# Editing a nanobody against a polyketide cyclase / dehydrase family protein

The target is an alphaproteobacterial protein, or possibly one domain of it, from the polyketide cyclase / dehydrase and lipid transport family.

Target sequence: MQFSAQEDIEVPIDTVFAMVGDFERFERMALRRGIDVRRISGAAVPQVGTTWETEFKLRGKPRQITVVITECDRPSLMRFQASSKGMNGDTVIEFLALSQRRTRLSIETALGAKTLPARLLLQSLKLGQSRFRRQFQTRLSEFARELEERHLHGT

Starting nanobody: QVQLVESGGGLVQPGGSLRLSCAASGSLDLIISVGWYRQAPGEQRESVASMFLGGFIDYADSVKGRFTISRDNAKNTVALQMNSLKPEDTAVYYCHAVKIESLSIKDYWGQGTQVTVSS

Here is the predicted structure of the unmutated complex.
Amino acid sequence: MQFSAQEDIEVPIDTVFAMVGDFERFERMALRRGIDVRRISGAAVPQVGTTWETEFKLRGKPRQITVVITECDRPSLMRFQASSKGMNGDTVIEFLALSQRRTRLSIETALGAKTLPARLLLQSLKLGQSRFRRQFQTRLSEFARELEERHLHGT
Amino acid sequence: QVQLVESGGGLVQPGGSLRLSCAASGSLDLIISVGWYRQAPGEQRESVASMFLGGFIDYADSVKGRFTISRDNAKNTVALQMNSLKPEDTAVYYCHAVKIESLSIKDYWGQGTQVTVSS
């Protein structure tokens, strides 16, 4: 299953890249949502090999996911691969300077299933794909506006 | 937010039948599976029957041919018809749903309803 979204952000590309690469901020947000996330390797700045381990419950069982940065080409690209026993994911984040003050952020994700239960869940999500894509686009738009606000206020 | 409320449990003799019902309310958008789990005393909670979006159904091997899951979309209910009940079917039965919300995949559980199969 593959899905994508893009947003134009009134923020310079280097600033957008830095804000997206502020992984400590994202780690705090995940922990507040009850997602057990731990960075097990990597520096404060985005780089290939940065690795997280996460755990959450689904269908009454604990699920573990490992996420790794597999490509990082500053300021234009970050790529993440996620793996678990039942599923894998590949996410590419691309940054394109539209001007000195405007950046296009594009996110593309591909999900794959390794087990029969995971395939059934993925097939169900595929049938609901239009509603899921709407959720994805809405969340990206909210993030883009948040980045613009933080940029205007120097945060 | 999804709320699930079970009904229909009780005491029945071996070989008997029961029909469980689960009423769903709240935000029901992008529920990708609904179903039933059970937990016997001292045991782990286990899947009994699941219905996925698009109508695919998965049953535990121990209940195939005896239990039937069905859905009434107009009433937002899911039912489990349990026939030829055995003492080993004794458990608390939980309604369960998987929902995608805010890009998160989440479980929702009912309070459970007791089913006891005993002579």

The site combines a helical surface, running from target Pro117 to Arg139, with the strand and loop from Phe56 to Gly60 and nearby residues. Numbering is sequential along each chain and follows no antibody scheme. All structures and outcomes here are computed from models of the complex, not measured.

Each variant is made from, and compared with, the current lead, initially the starting nanobody. Edited residues are always the binder's.

## Ser33 to Arg

Problem: What happens when Ser33 in CDR1 becomes Arg?

Solution: Predicted affinity decreases sharply, and the edit is dropped. Ser33 only grazes target Leu121, and the variant has no reliable pose. A long, charged side chain probably suits this hydrophobic neighbour poorly.

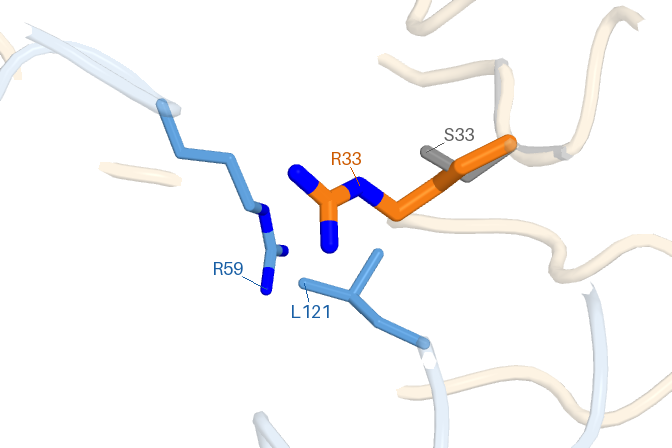
Ser33 to Arg, overlaid on the earlier pose near target Arg59 and Leu121, with the old side chain gray, the new one orange and target residues blue. Only one of the repeated predictions is pictured each time, with dashes for its possible hydrogen bonds; a bond that most other predictions lack is treated as absent in the text.

## Val98 to Thr

Problem: How does Val98 to Thr in CDR3 fare?

Solution: It is predicted to be highly damaging and is discarded. Val98 packs against target Arg59, whereas the variant's placement is uncertain. Thr has a similar shape, so swapping a methyl for a hydroxyl may spoil a nonpolar contact.

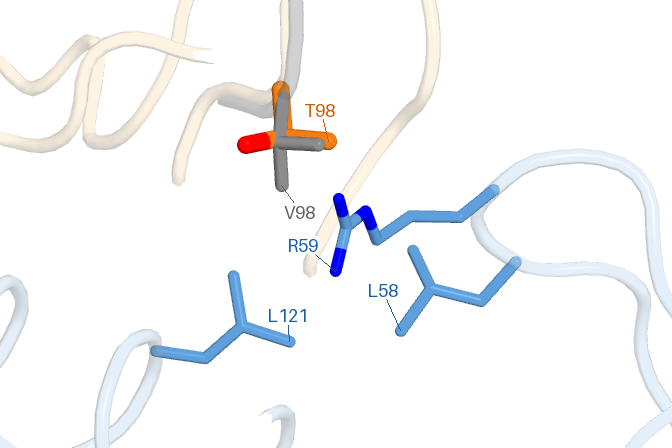
Val98 to Thr, overlaid on the earlier pose near target Leu58, Arg59 and Leu121.

## Phe52 to Asn, Ser102 to Gly

Problem: What follows from Phe52 to Asn in CDR2 with Ser102 to Gly in CDR3?

Solution: Predicted affinity decreases steeply, and neither edit is kept. No convincing complex emerges. Phe52 covers target Leu120 and Leu121, while Ser102 merely brushes target Gln135, making the lost ring the likelier, though unproven, cause.

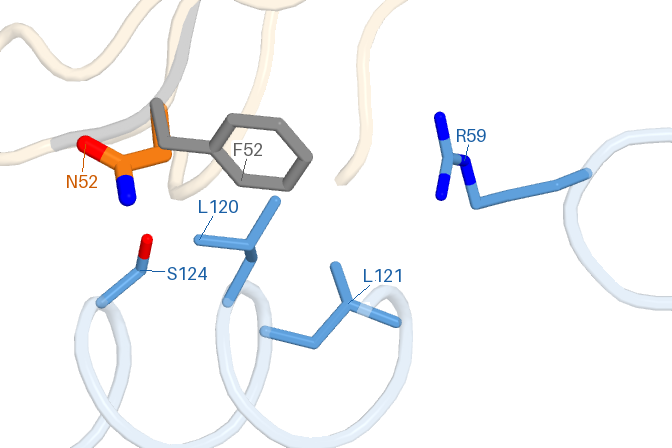
Phe52 to Asn, overlaid on the earlier pose near target Leu120 and Leu121.

## Ser33 to Phe, Val98 to Ile

Problem: What is the effect of Ser33 to Phe together with Val98 to Ile?

Solution: The pair is predicted to be severely damaging, so the current lead stands. The original residues lie by target Leu121 and Arg59, respectively. Either larger replacement might crowd the interface, but no dependable pose exists to show it.

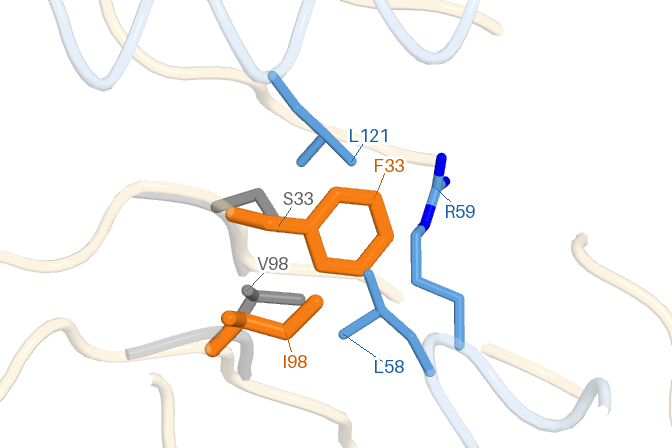
Ser33 to Phe and Val98 to Ile, overlaid on the earlier pose near target Arg59 and Leu121.

## Asp107 to Asn

Problem: What does Asp107 to Asn in CDR3 do?

Solution: Predicted affinity decreases greatly, and Asp stays. It rests on target Leu58 and hydrogen-bonds to the backbone of target Arg59. The variant cannot be placed confidently, suggesting that a neutral amide is a poor substitute for the carboxylate.

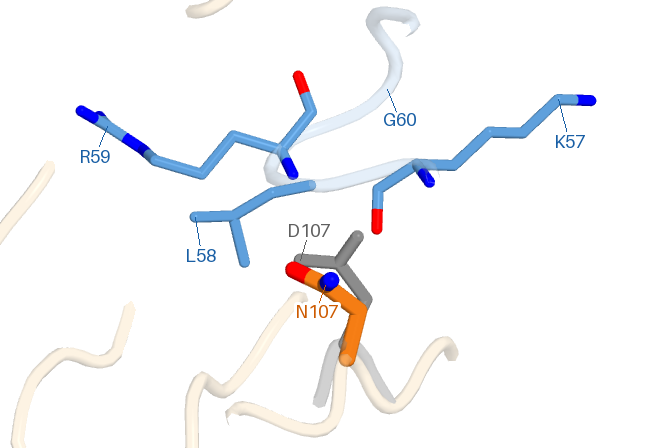
Asp107 to Asn, overlaid on the earlier pose near target Leu58 and Arg59.

## Ser33 to Gln, Phe52 to Thr, Phe56 to Val

Problem: How do Ser33 to Gln, Phe52 to Thr and Phe56 to Val work together?

Solution: They are predicted to be very damaging and are set aside. Both binder rings, in CDR2, contact target Leu120, and Phe52 also reaches target Leu121. Shrinking them plausibly explains the unresolved pose, although Gln33 may contribute.

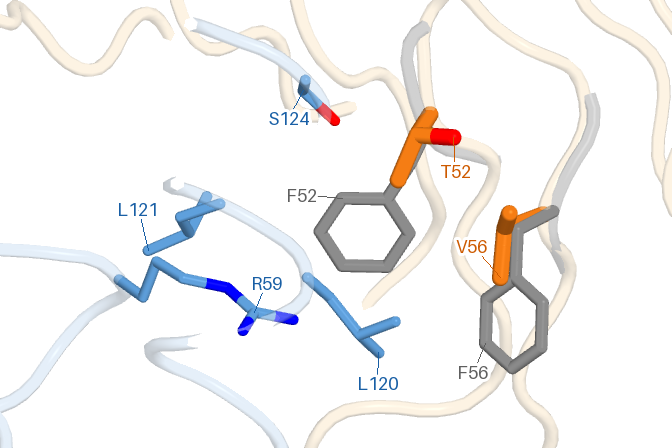
Phe52 to Thr and Phe56 to Val, overlaid on the earlier pose near target Leu120 and Leu121.

## Leu30 to Arg, Ile105 to Thr

Problem: What comes of Leu30 to Arg in CDR1 with Ile105 to Thr in CDR3?

Solution: A large decrease in predicted affinity rules the pair out. Leu30 lies against target Gly128, Arg131 and Phe132, and Ile105 against target Leu58. The variant's pose is unreliable; charge repulsion from target Arg131 or lost hydrophobic packing could be responsible.

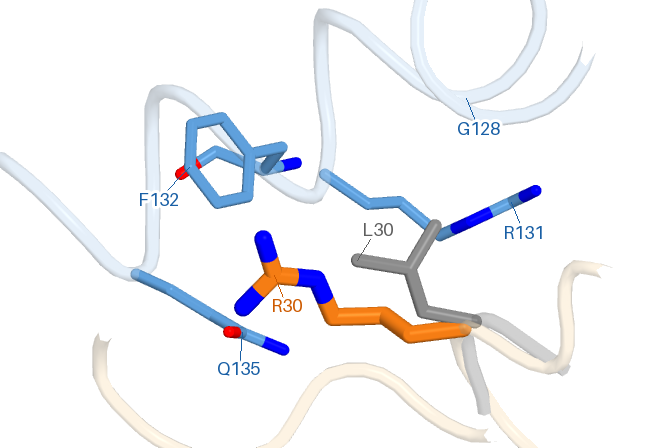
Leu30 to Arg, overlaid on the earlier pose near target Gly128, Arg131 and Phe132.

## Ile32 to Leu

Problem: What happens when Ile32 in CDR1 becomes Leu?

Solution: Predicted affinity increases greatly, and this variant becomes the current lead. Leu retains Ile's packing on target Leu121 and Ser124 and its backbone hydrogen bond to the latter, while adding target Leu125. Binder Val98 gains contact with target Leu121, though binder Ile100 loses a backbone hydrogen bond to target Gln135. Branching farther from the backbone apparently fits this helix better.

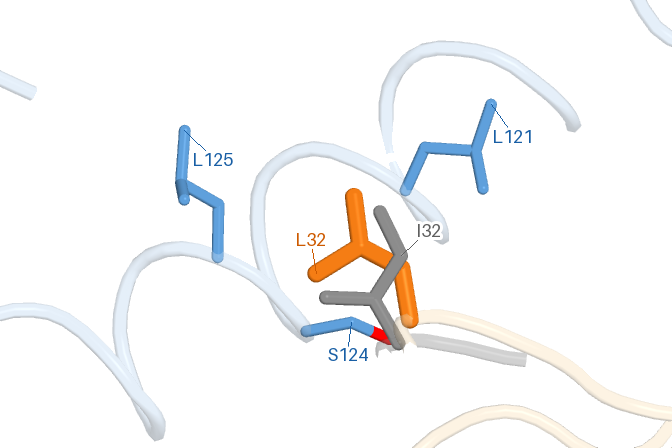
Ile32 to Leu beside target Leu121, Ser124 and Leu125.

## Leu32 to Ile, Leu103 to Ala

Problem: How does Leu32 to Ile fare alongside Leu103 to Ala in CDR3?

Solution: The combination is predicted to be highly damaging and is rejected, with no trustworthy pose. Leu103 spans target Phe132, Gln135, Phe136 and Arg139, a surface Ala is probably too small to cover. Reverting position 32 also undoes the previous gain, so the blame cannot be divided.

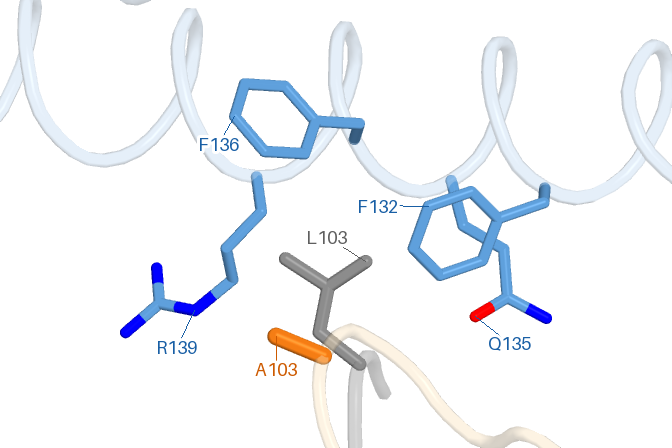
Leu103 to Ala, overlaid on the earlier pose near target Phe132, Gln135, Phe136 and Arg139.

## Phe52 to Tyr, Ile57 to Thr, Ser104 to Leu

Problem: What follows from Phe52 to Tyr and Ile57 to Thr in CDR2, plus Ser104 to Leu in CDR3?

Solution: The set is predicted to be advantageous, and all three edits enter the current lead. Tyr52 preserves the ring's contacts with target Leu120 and Leu121 and adds packing and a hydrogen bond to target Arg59, which binder Trp109 now touches too. Leu104 reaches target Arg33 and Ile35, where Ser made no steady contact. Position 57 has no lasting contact either way. Tyr52 and Leu104 are plausible contributors, but neither is tested alone.

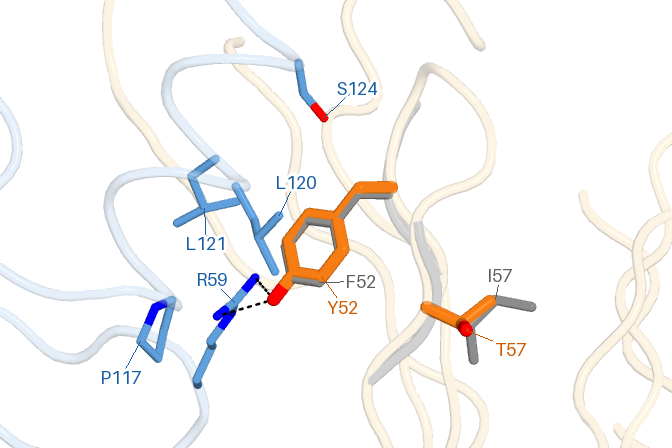
Phe52 to Tyr and Ile57 to Thr, with target Arg59, Leu120 and Leu121.

## Leu32 to Ile, Gly54 to Ala

Problem: What is the effect of Leu32 to Ile with Gly54 to Ala in CDR2?

Solution: Predicted affinity decreases sharply, leaving the current lead unchanged. The variant has no well-defined pose. Ile32 probably gives up Leu's fit against target Leu125, and Ala may also hinder the loop where Gly54 skims target Leu127.

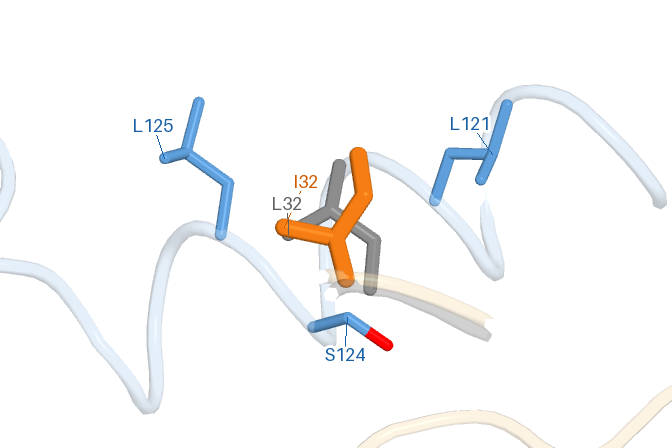
Leu32 to Ile beside target Leu121, Ser124 and Leu125.

## Leu32 to Gln, Ile105 to Phe

Problem: What do Leu32 to Gln and Ile105 to Phe do together?

Solution: They are predicted to be severely damaging, and both are dropped. Leu32 sits against target Leu121 and Leu125, and Ile105 against target Phe56 and Leu58. Polarity at the first position or bulk at the second could explain why no credible complex is found.

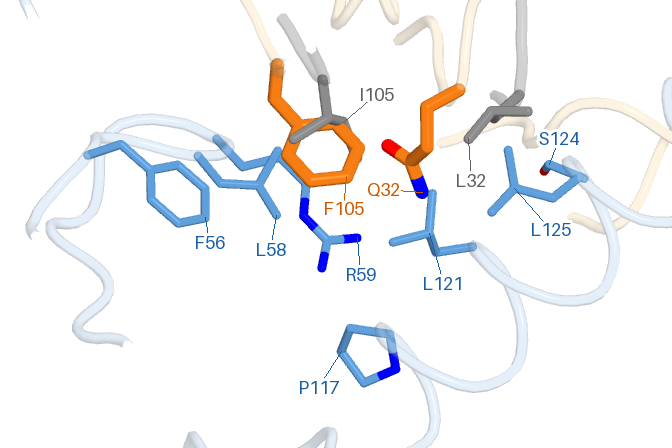
Leu32 to Gln and Ile105 to Phe, with target Phe56, Leu58, Leu121 and Leu125.

## Ser102 to Asp

Problem: How does Ser102 to Asp fare?

Solution: It is predicted to be tolerated, with essentially no change, so Ser stays. Salt bridges to target Arg33 and Arg139 replace a backbone hydrogen bond to target Arg33. The new contacts do not explain the flat result; the cost of shedding water may offset them.

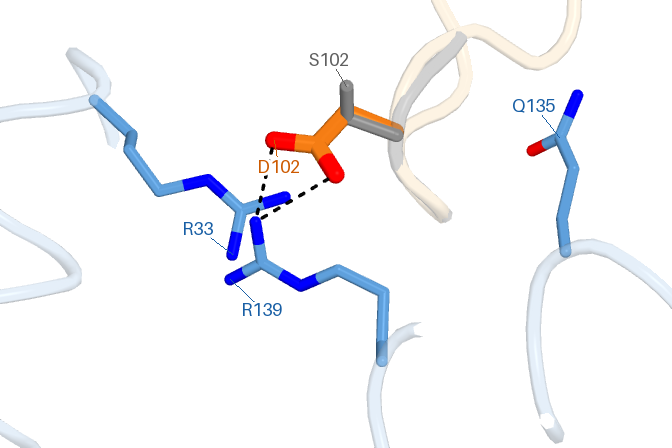
Ser102 to Asp beside target Arg33, Gln135 and Arg139.

## Ser33 to Leu, Asp58 to Glu

Problem: What comes of Ser33 to Leu with Asp58 to Glu in CDR2?

Solution: Predicted affinity increases, and both edits join the current lead. Leu33 packs on target Leu121, which Ser only grazed. Glu58 forms a salt bridge with target Arg59 that the shorter Asp lacked. Binder Tyr37 and Ser50 gain hydrogen bonds to that arginine, and Val98 shifts onto it from target Leu121. Meanwhile, binder Leu32 loses packing on target Leu121, and Tyr52 on target Arg59.

Leu may offer a hydrophobic fit that Arg, Phe and Gln lack at position 33, but its share of the gain cannot be separated from Glu58's.

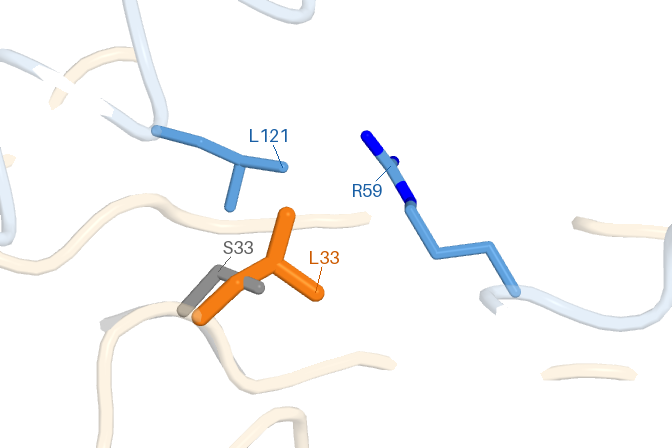
Ser33 to Leu beside target Arg59 and Leu121.

## Asp107 to Ala

Problem: What happens when Asp107 becomes Ala?

Solution: The edit is predicted to be very damaging and is discarded. Ala has no side-chain group to hydrogen-bond with the backbone of target Arg59, and the pose becomes uncertain. Together with the Asn variant, this points to a need for the carboxylate.

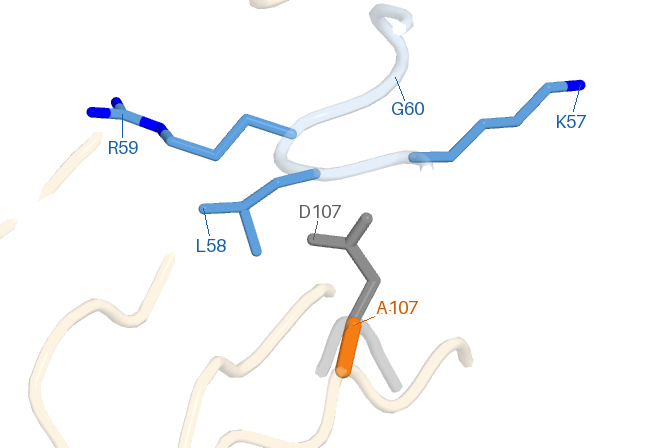
Asp107 to Ala, overlaid on the earlier pose near target Leu58 and Arg59.

## Asp29 to Glu, Leu30 to Thr, Leu104 to Glu

Problem: How do Asp29 to Glu and Leu30 to Thr in CDR1 fare with Leu104 to Glu?

Solution: Predicted affinity decreases, and the current lead remains. Glu29 preserves the salt bridge to target Arg131. Thr30 also touches that arginine but loses target Gly128, Phe132 and Gln135. Glu104 trades packing on target Arg33 and Ile35 for a salt bridge to the former. Lost hydrophobic coverage seems to outweigh this bridge and the contacts regained by binder Leu32 with target Leu121 and binder Ile100 with target Gln135.

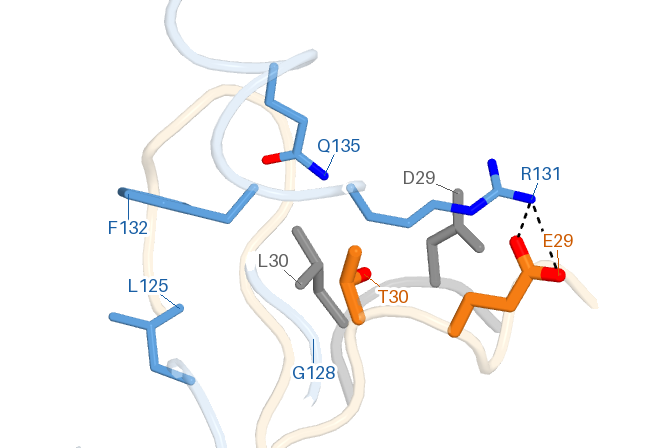
Asp29 to Glu and Leu30 to Thr beside target Gly128, Arg131, Phe132 and Gln135.

## What this target wants from a binder

The best design carries Ile32 to Leu, Ser33 to Leu, Phe52 to Tyr, Ile57 to Thr, Asp58 to Glu and Ser104 to Leu. Its modelled interface is confident, and its predicted affinity is far above the start's.

Final sequence: QVQLVESGGGLVQPGGSLRLSCAASGSLDLILLVGWYRQAPGEQRESVASMYLGGFTEYADSVKGRFTISRDNAKNTVALQMNSLKPEDTAVYYCHAVKIESLLIKDYWGQGTQVTVSS

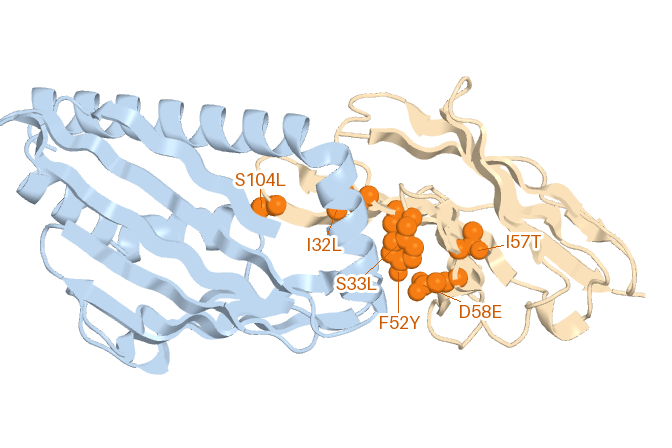
The final complex, with the target pale blue, the binder pale orange and side chains that differ from the start as orange spheres.

The predictions favor well-fitted hydrophobic side chains along the target's helical surface. Binder Leu32, against target Ser124 and Leu125, is the one gain demonstrated in isolation. Evidence from combined edits supports binder Leu30 and Leu103 around target Phe132, and Leu33, Tyr52 and Phe56 over target Leu120 and Leu121. Binder Leu104 covers target Arg33 and Ile35.

Around target Leu58 and Arg59, the predictions favor nonpolar packing from binder Val98 and Ile105 and a carboxylate at binder position 107. Binder Tyr37, Ser50, Tyr52 and Glu58 supply further polar partners for that arginine, while Asp29 pairs with target Arg131.

They argue against making the hydrophobic contacts smaller or more polar, placing Arg at binder position 33, or neutralizing Asp107. Extra salt bridges do not by themselves guarantee a predicted gain.